How can a small helical protein grip a surface built largely from aromatic rings, prolines and glycines, with charged groups scattered around it? That is the problem this site on a bacterial TIR domain-containing protein poses for a 64-residue minibinder. All structures and outcomes here come from a structural model, so they are plausible predictions that no measurement has confirmed.

Target: MEQQKPIIFVSHAAVDSEVVNLFKNDVENSFLGLCQLFVSSNLDSLQGGKEWMQVIKDKLSDAVIFIGLLSPVALNRPWIYTEFGAGWIRGIPTISVCHSGLRKDQLPVPLSHFQALDLLDEMHLEHLYGQISTAIGCQKPQKNYASDINKYREITETNRRERAVRHWFAQIQQWNPEFSNIFQGKEVEVLVPAEVDHAFRQFTQDPEVIRLINFEPKGMAMGTRVGLQASIWLAKQGVEFSELKRIVESGPAS

Starting binder: DEEKFVVFLQFLYQAFLLLELEGDEEGREEIKELMLELYNKFGPEFKDEEIRYIVDKIIEEVRK

Here is the predicted structure of the unmutated complex.
Amino acid sequence: MEQQKPIIFVSHAAVDSEVVNLFKNDVENSFLGLCQLFVSSNLDSLQGGKEWMQVIKDKLSDAVIFIGLLSPVALNRPWIYTEFGAGWIRGIPTISVCHSGLRKDQLPVPLSHFQALDLLDEMHLEHLYGQISTAIGCQKPQKNYASDINKYREITETNRRERAVRHWFAQIQQWNPEFSNIFQGKEVEVLVPAEVDHAFRQFTQDPEVIRLINFEPKGMAMGTRVGLQASIWLAKQGVEFSELKRIVESGPAS
Amino acid sequence: DEEKFVVFLQFLYQAFLLLELEGDEEGREEIKELMLELYNKFGPEFKDEEIRYIVDKIIEEVRK
């Protein structure tokens, strides 16, 4: 006999926490507190994965739905995939909800094999609420999803560029210690591991990113310092590169 | 169920690759141990030729 509220497990990248917390509040309020969203973030540089994984395993064991709130950044967080896998093997609904410019048709294997919804699509959001209603055993709330979507759109568009730029700059710097030479106006060759190539390519094609920094593809390499396979890119300053410098120098602690 | 297992293993493999890339040796080894444990428990009974090939390939890569 269960005595606790049904738990909805929500996985996301740490940089997406603002939209995720808004989503958590919207769902919990819409269902009048009949469910609880457990929100988990993957920290970009987390060491000691056993402790983090144990906490996630404990909370996921009680979940009735798994939701991955996915941005292009989220796709290269390793623990999001273990959380998806855990939801899958438990046989609970395992749903991708895409935001911040990520399209459903851009999900890599194995994520491409699952139901995927768009956070800014009214019919998709209504469908998601229906699945939640079924999982927790209550009537679907009647509400105007357009208002929620306007708030999600504002958040995901207002800071999307800065969050993505900070994230990818840090990752590229980690993989390529000489990457900071870009500040001296030099063109810098960088290696990007094949495992994250899908998400990185999306980042490089964003028109707002192109104004800050350009990445020209130069091919693939095998047996590299960053992995068995890596894509090769030539990075150079964009026309608004001074804005990139402001973004990465002003946003340290997240 | 063979299909369910293959998808689970694919998720773990993606996590393994990303952890290796990040240099998180502890996390990588934890996922590797889980993948090998699951393979040893369920792998010998796979009947689908395509599933067996995929699983064997993944496990081969993880053992490197």

Each variant mutates the binder and is compared with the parent sequence, the best design so far.

Which tag fits the K4R/F11T variant: better, worse or tie?

Result: Better, by a large predicted margin, and it becomes the parent sequence. In binder helix 1, R4 keeps lysine's contacts with target W88 and I89 and adds a hydrogen bond to the W88 backbone. T11 stays against target Y81, G85, P110 and F114 but gives up phenylalanine's contacts with F84 and L111. A compact residue may sit more easily beside glycine, though neither mutation can be credited alone.

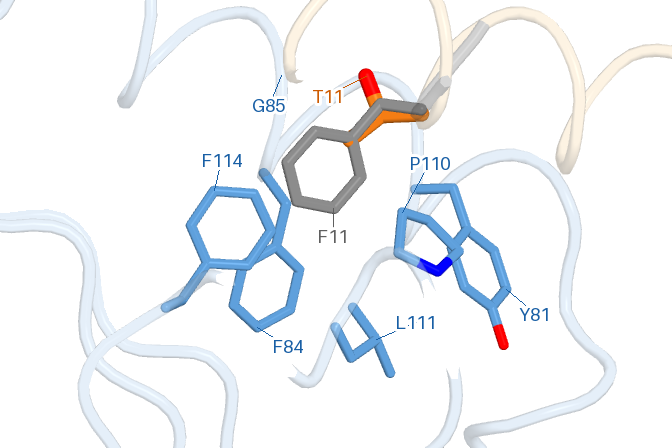
F11T among target Y81, F84, G85, P110, L111 and F114, with the old side chain gray, the new one orange and the target blue. In every panel, a dashed line is a polar contact in that particular model; the text goes by what most predictions agree on, which may be fewer bonds.

If the parent sequence acquires E22D/E26D, which way does binding move?

Result: Probably nowhere in the model, so the parent stays. Shortening binder E22 removes its salt bridge with target R77 and most of its contact with P78, while position 26 only grazes the target either way. The salt bridge appears to contribute little.

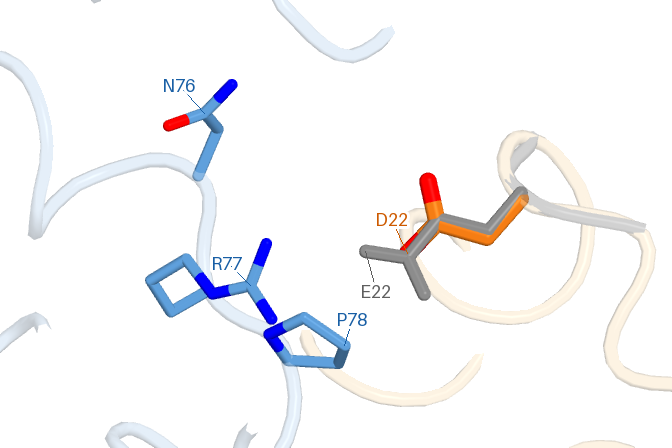
E22D beside target N76, R77 and P78.

Suppose I31W is swapped in. Is that an upgrade?

Result: No, a predicted downgrade. From binder helix 2, tryptophan keeps isoleucine's contacts with target W52 and W79 and adds G49 and T82. However, binder L17, L19 and L21 lose contact with target E195, W79 and P193, respectively. The bulky ring may push part of helix 1 out of place.

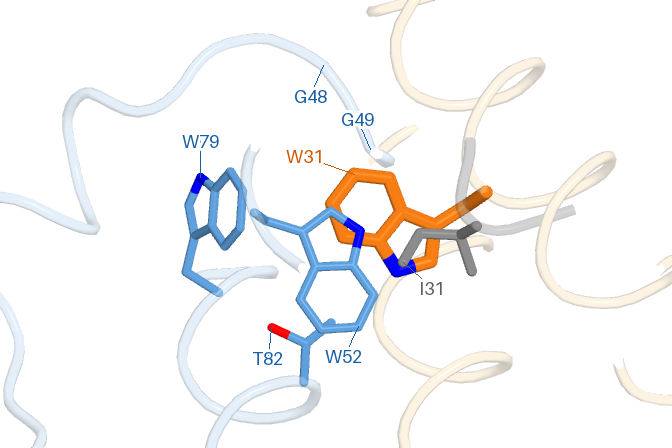
I31W near target G49, W52, W79 and T82.

Does F5Y/A15G/L17M/E26M hurt binding?

Result: Yes, severely in the prediction, and the model cannot place the binder reliably. In the parent, A15 rests on target P78 and L17 on E195, while F5 and E26 contribute little contact. Glycine could remove packing and loosen helix 1, but its effect is not isolated.

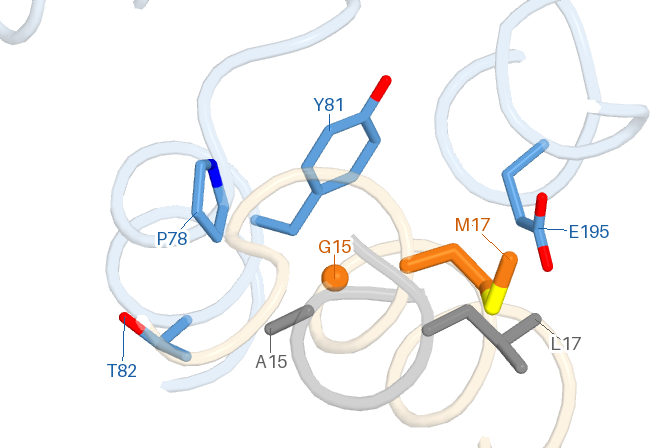
A15G and L17M, overlaid on the parent's pose, near target P78, Y81, T82 and E195.

What would you expect from V7L/Q14K/L21I/E22D?

Result: Expect roughly unchanged binding, so the parent stays. Binder L7 still meets target W88, H113 and F114, and K14 still meets Y81 and P110. I21 loses leucine's contacts with target W175, P193, V196 and R225, and D22 loses the R77 salt bridge. Either these losses are cheap or another change offsets them.

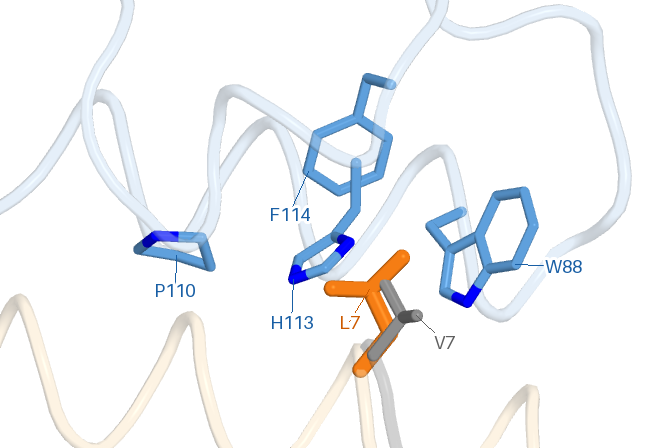
V7L against target W88, P110, H113 and F114.

Is the T11V/L18N variant better, worse or tied?

Result: Predicted to be far worse, with no dependable bound arrangement. Valine matches the size of binder T11 but lacks its hydroxyl. Asparagine puts a polar amide where binder L18 lies against target N76, P78 and Y81. Either change could be responsible.

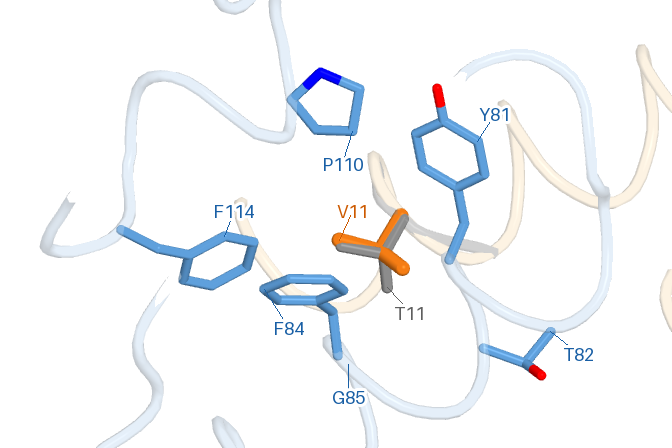
T11V, overlaid on the parent's pose, near target Y81, G85, P110 and F114.

With L18S/E26R added to the parent sequence, where does binding go?

Result: Sharply downward, the model predicts. Binder S18 keeps only target P78, losing N76 and Y81, and binder T11, A15 and L17 also lose contacts. Position 26 remains marginal as arginine. The likelier cause is the loss of leucine's nonpolar bulk, which seems to seat this stretch of helix.

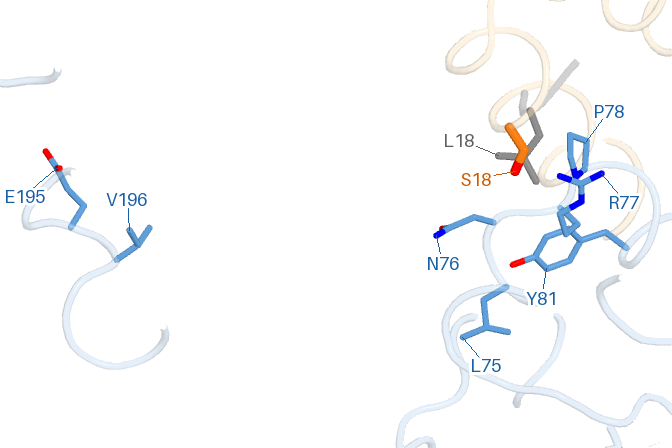
L18S near target N76, P78 and Y81.

Would swapping in F8L/D24S be an upgrade?

Result: No, a computed downgrade. Binder L8 touches target G85 and I89, as phenylalanine does, while loop residue 24 loses a faint contact with target W79. These small differences do not explain the decline.

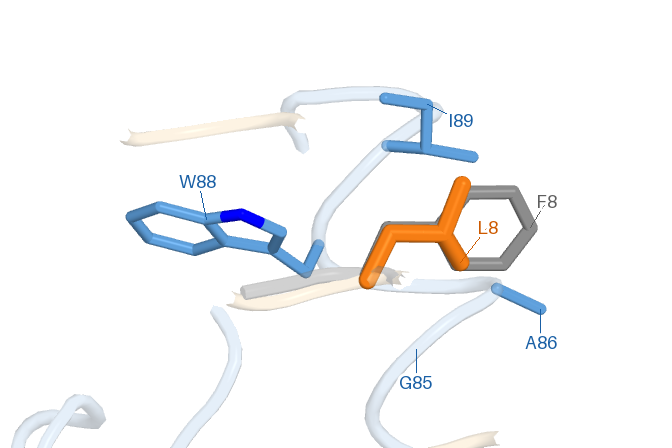
F8L beside target G85, W88 and I89.

Does R4M harm binding?

Result: Yes, greatly in the model, which finds no convincing placement. Binder R4 lies against target W88 and I89 and hydrogen-bonds to the W88 backbone. Methionine is long but has neither a charge nor a side-chain hydrogen-bond donor, suggesting that this position needs a polar, probably positive, tip.

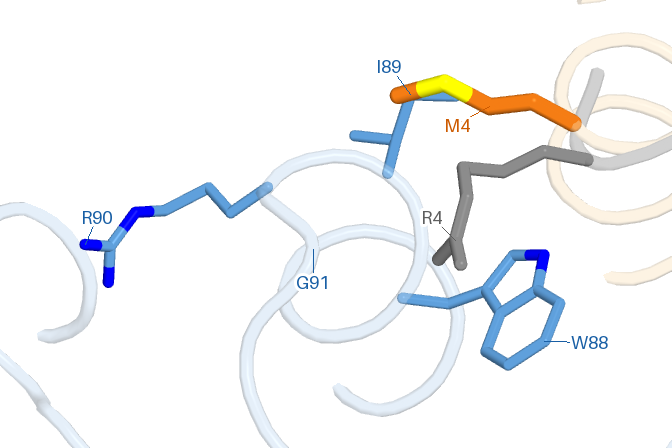
R4M, overlaid on the parent's pose, near target W88, I89, R90 and G91.

What should happen when V7W/T11I/L18W/G27Y meets the target?

Result: Expect much weaker binding, with the complex left uncertain. Every mutation adds bulk: binder V7 faces target W88, H113 and F114, T11 faces G85, L18 faces P78 and Y81, and G27 skims G49 and W79. Crowding is plausible, but cannot be pinned on one position.

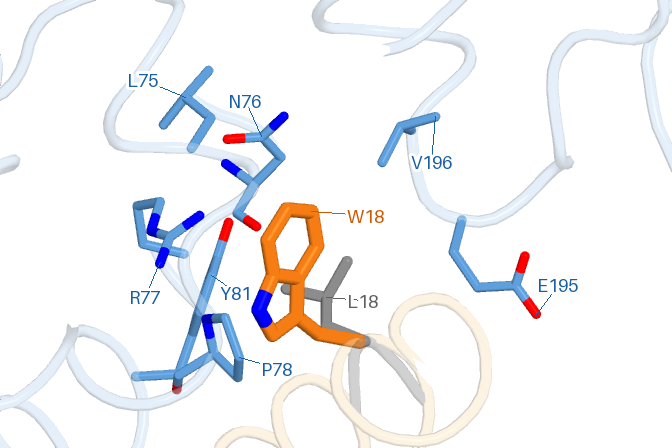
L18W, overlaid on the parent's pose, near target N76, P78 and Y81.

How would you tag F8V/E22A/D24Y/E30A: better, worse or tie?

Result: Far worse in the prediction, with no trustworthy docking. Alanines remove the side chains of binder E22, which pairs with target R77, and E30, which hydrogen-bonds to the target K50 backbone. Valine, a poor helix former, replaces binder F8 over target G85 and I89, and tyrosine enlarges loop position 24. The earlier E22D ties argue against blaming the salt bridge alone.

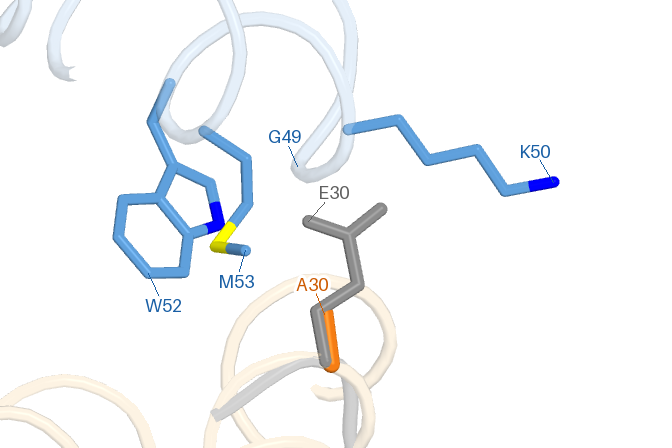
E30A, overlaid on the parent's pose, near target G49, K50 and M53.

If the parent sequence takes Q14K alone, in which direction does binding move?

Result: Upward, the model predicts, and this becomes the parent sequence. Binder K14 keeps glutamine's packing on target Y81 and P110 and adds a hydrogen bond to the E195 backbone. Binder T11 also gains one to the target Y81 backbone. Lysine's longer reach probably helps. The earlier tied variant containing K14 lacks the E195 bond, so the benefit may depend on context.

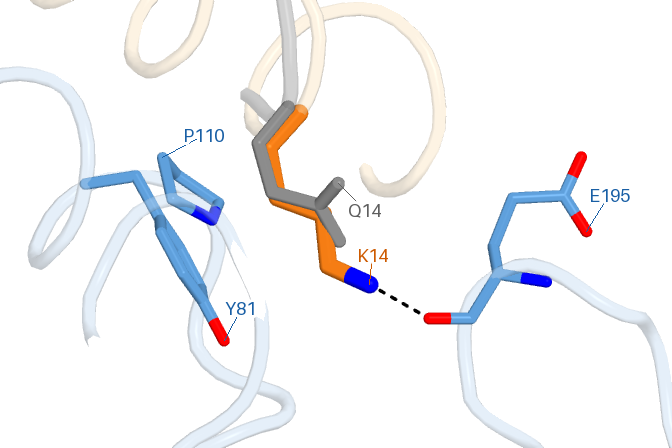
Q14K with target Y81, P110 and E195.

Suppose F8A/L19F/L34Y/V55L goes in. Is it an upgrade?

Result: Yes, a predicted upgrade, and all four mutations are carried forward. Binder Y34 reaches target M53, K57 and A86, where leucine only brushes M53. F19 keeps target P78 and W79, and L55 in helix 3 has no lasting target contact. A8 keeps target I89 but releases G85, which binder L12 now meets. Binder F5 and T11 gain packing, although Q10 and T11 lose hydrogen bonds. Broader packing may explain the gain, but no mutation is isolated.

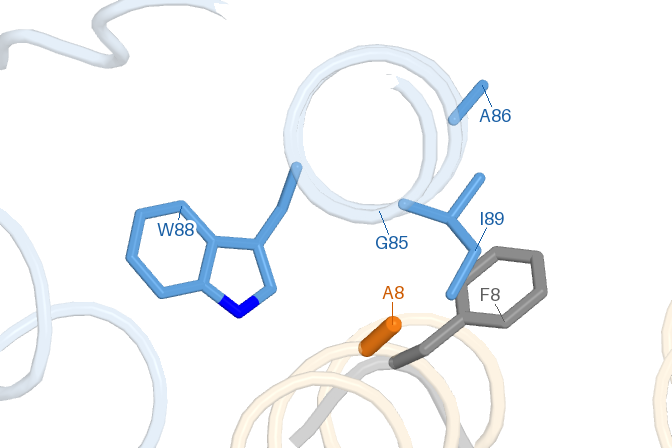
F8A beside target G85, A86, W88 and I89.

Does T11R hurt binding?

Result: Yes, drastically in the prediction, leaving no credible bound position. Binder T11 nestles among target Y81, F84, G85, P110 and F114. Arginine would put a long, charged side chain in this largely nonpolar hollow, probably without room or a charge partner.

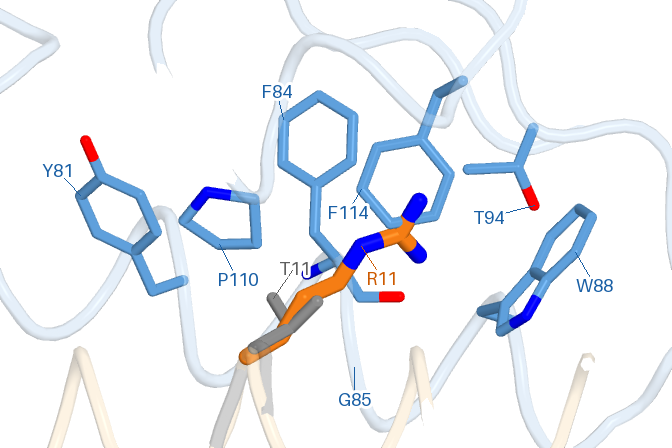
T11R, overlaid on the parent's pose, among target Y81, F84, G85, P110 and F114.

What would you expect from E26G?

Result: Expect about the same binding, so the parent stays. In this parent, binder E26 touches target G48 and G49 and hydrogen-bonds to the G49 backbone. Glycine loses all of this, so those edge contacts seem dispensable.

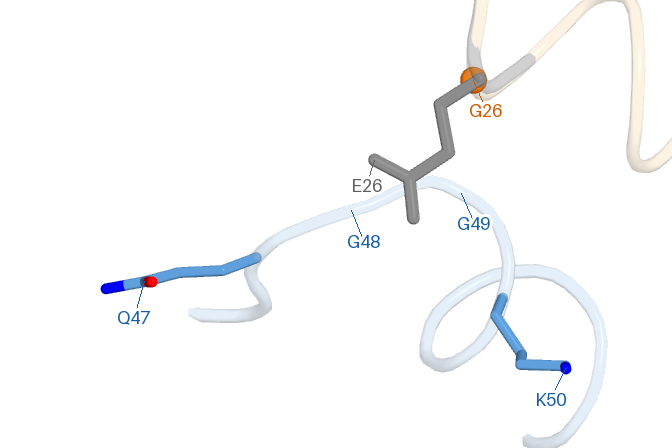
E26G near target Q47, G48, G49 and K50.

Is A15P/E22Q better, worse or a tie?

Result: Predicted to be worse. Binder P15 keeps target Y81 and T82 and adds P78, and Q22 still touches P78, but binder L21 loses target V196. Proline cannot donate a backbone hydrogen bond and may distort helix 1, although E22Q could contribute.

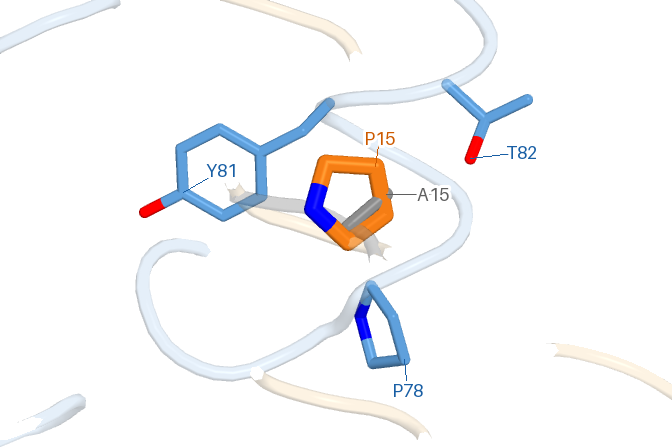
A15P against target P78, Y81 and T82.

The best design carries K4R/F8A/F11T/Q14K/L19F/L34Y/V55L. It is predicted to bind far better than the start, and the model is confident of its interface.

Final binder: DEERFVVALQTLYKAFLLFELEGDEEGREEIKEYMLELYNKFGPEFKDEEIRYILDKIIEEVRK

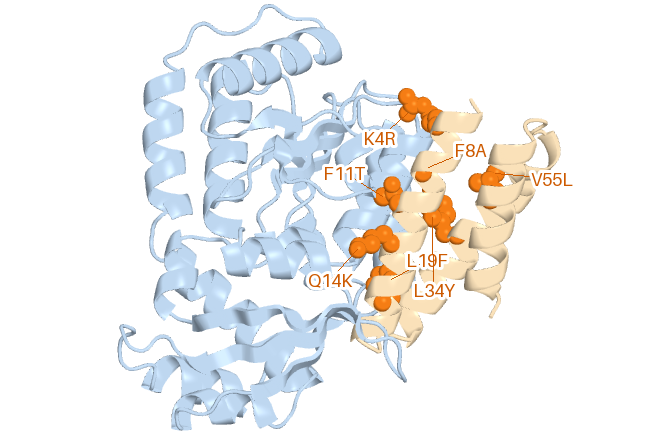
The final complex, with the target pale blue, the binder pale orange and side chains that differ from the start as orange spheres.

The predictions favor a binder whose first helix carries the interface. They favor arginine at position 4 to bond with the target W88 backbone, compact threonine at 11 over target G85, and lysine at 14 reaching across target Y81 to the E195 backbone. Leucine at 18 appears to suit target P78 and Y81, with small, helix-friendly alanine at 15. Alanine at 8 and aromatics at 19 and 34, the last extending helix 2 toward target M53 and K57, are supported only as a group.

The acidic side chains at binder positions 22 and 26 seem to matter little. The predictions disfavor methionine at 4, arginine at 11 and tryptophan at 31. Less certainly, because other mutations accompany them, they also disfavor small polar residues at 18 and glycine or proline at 15.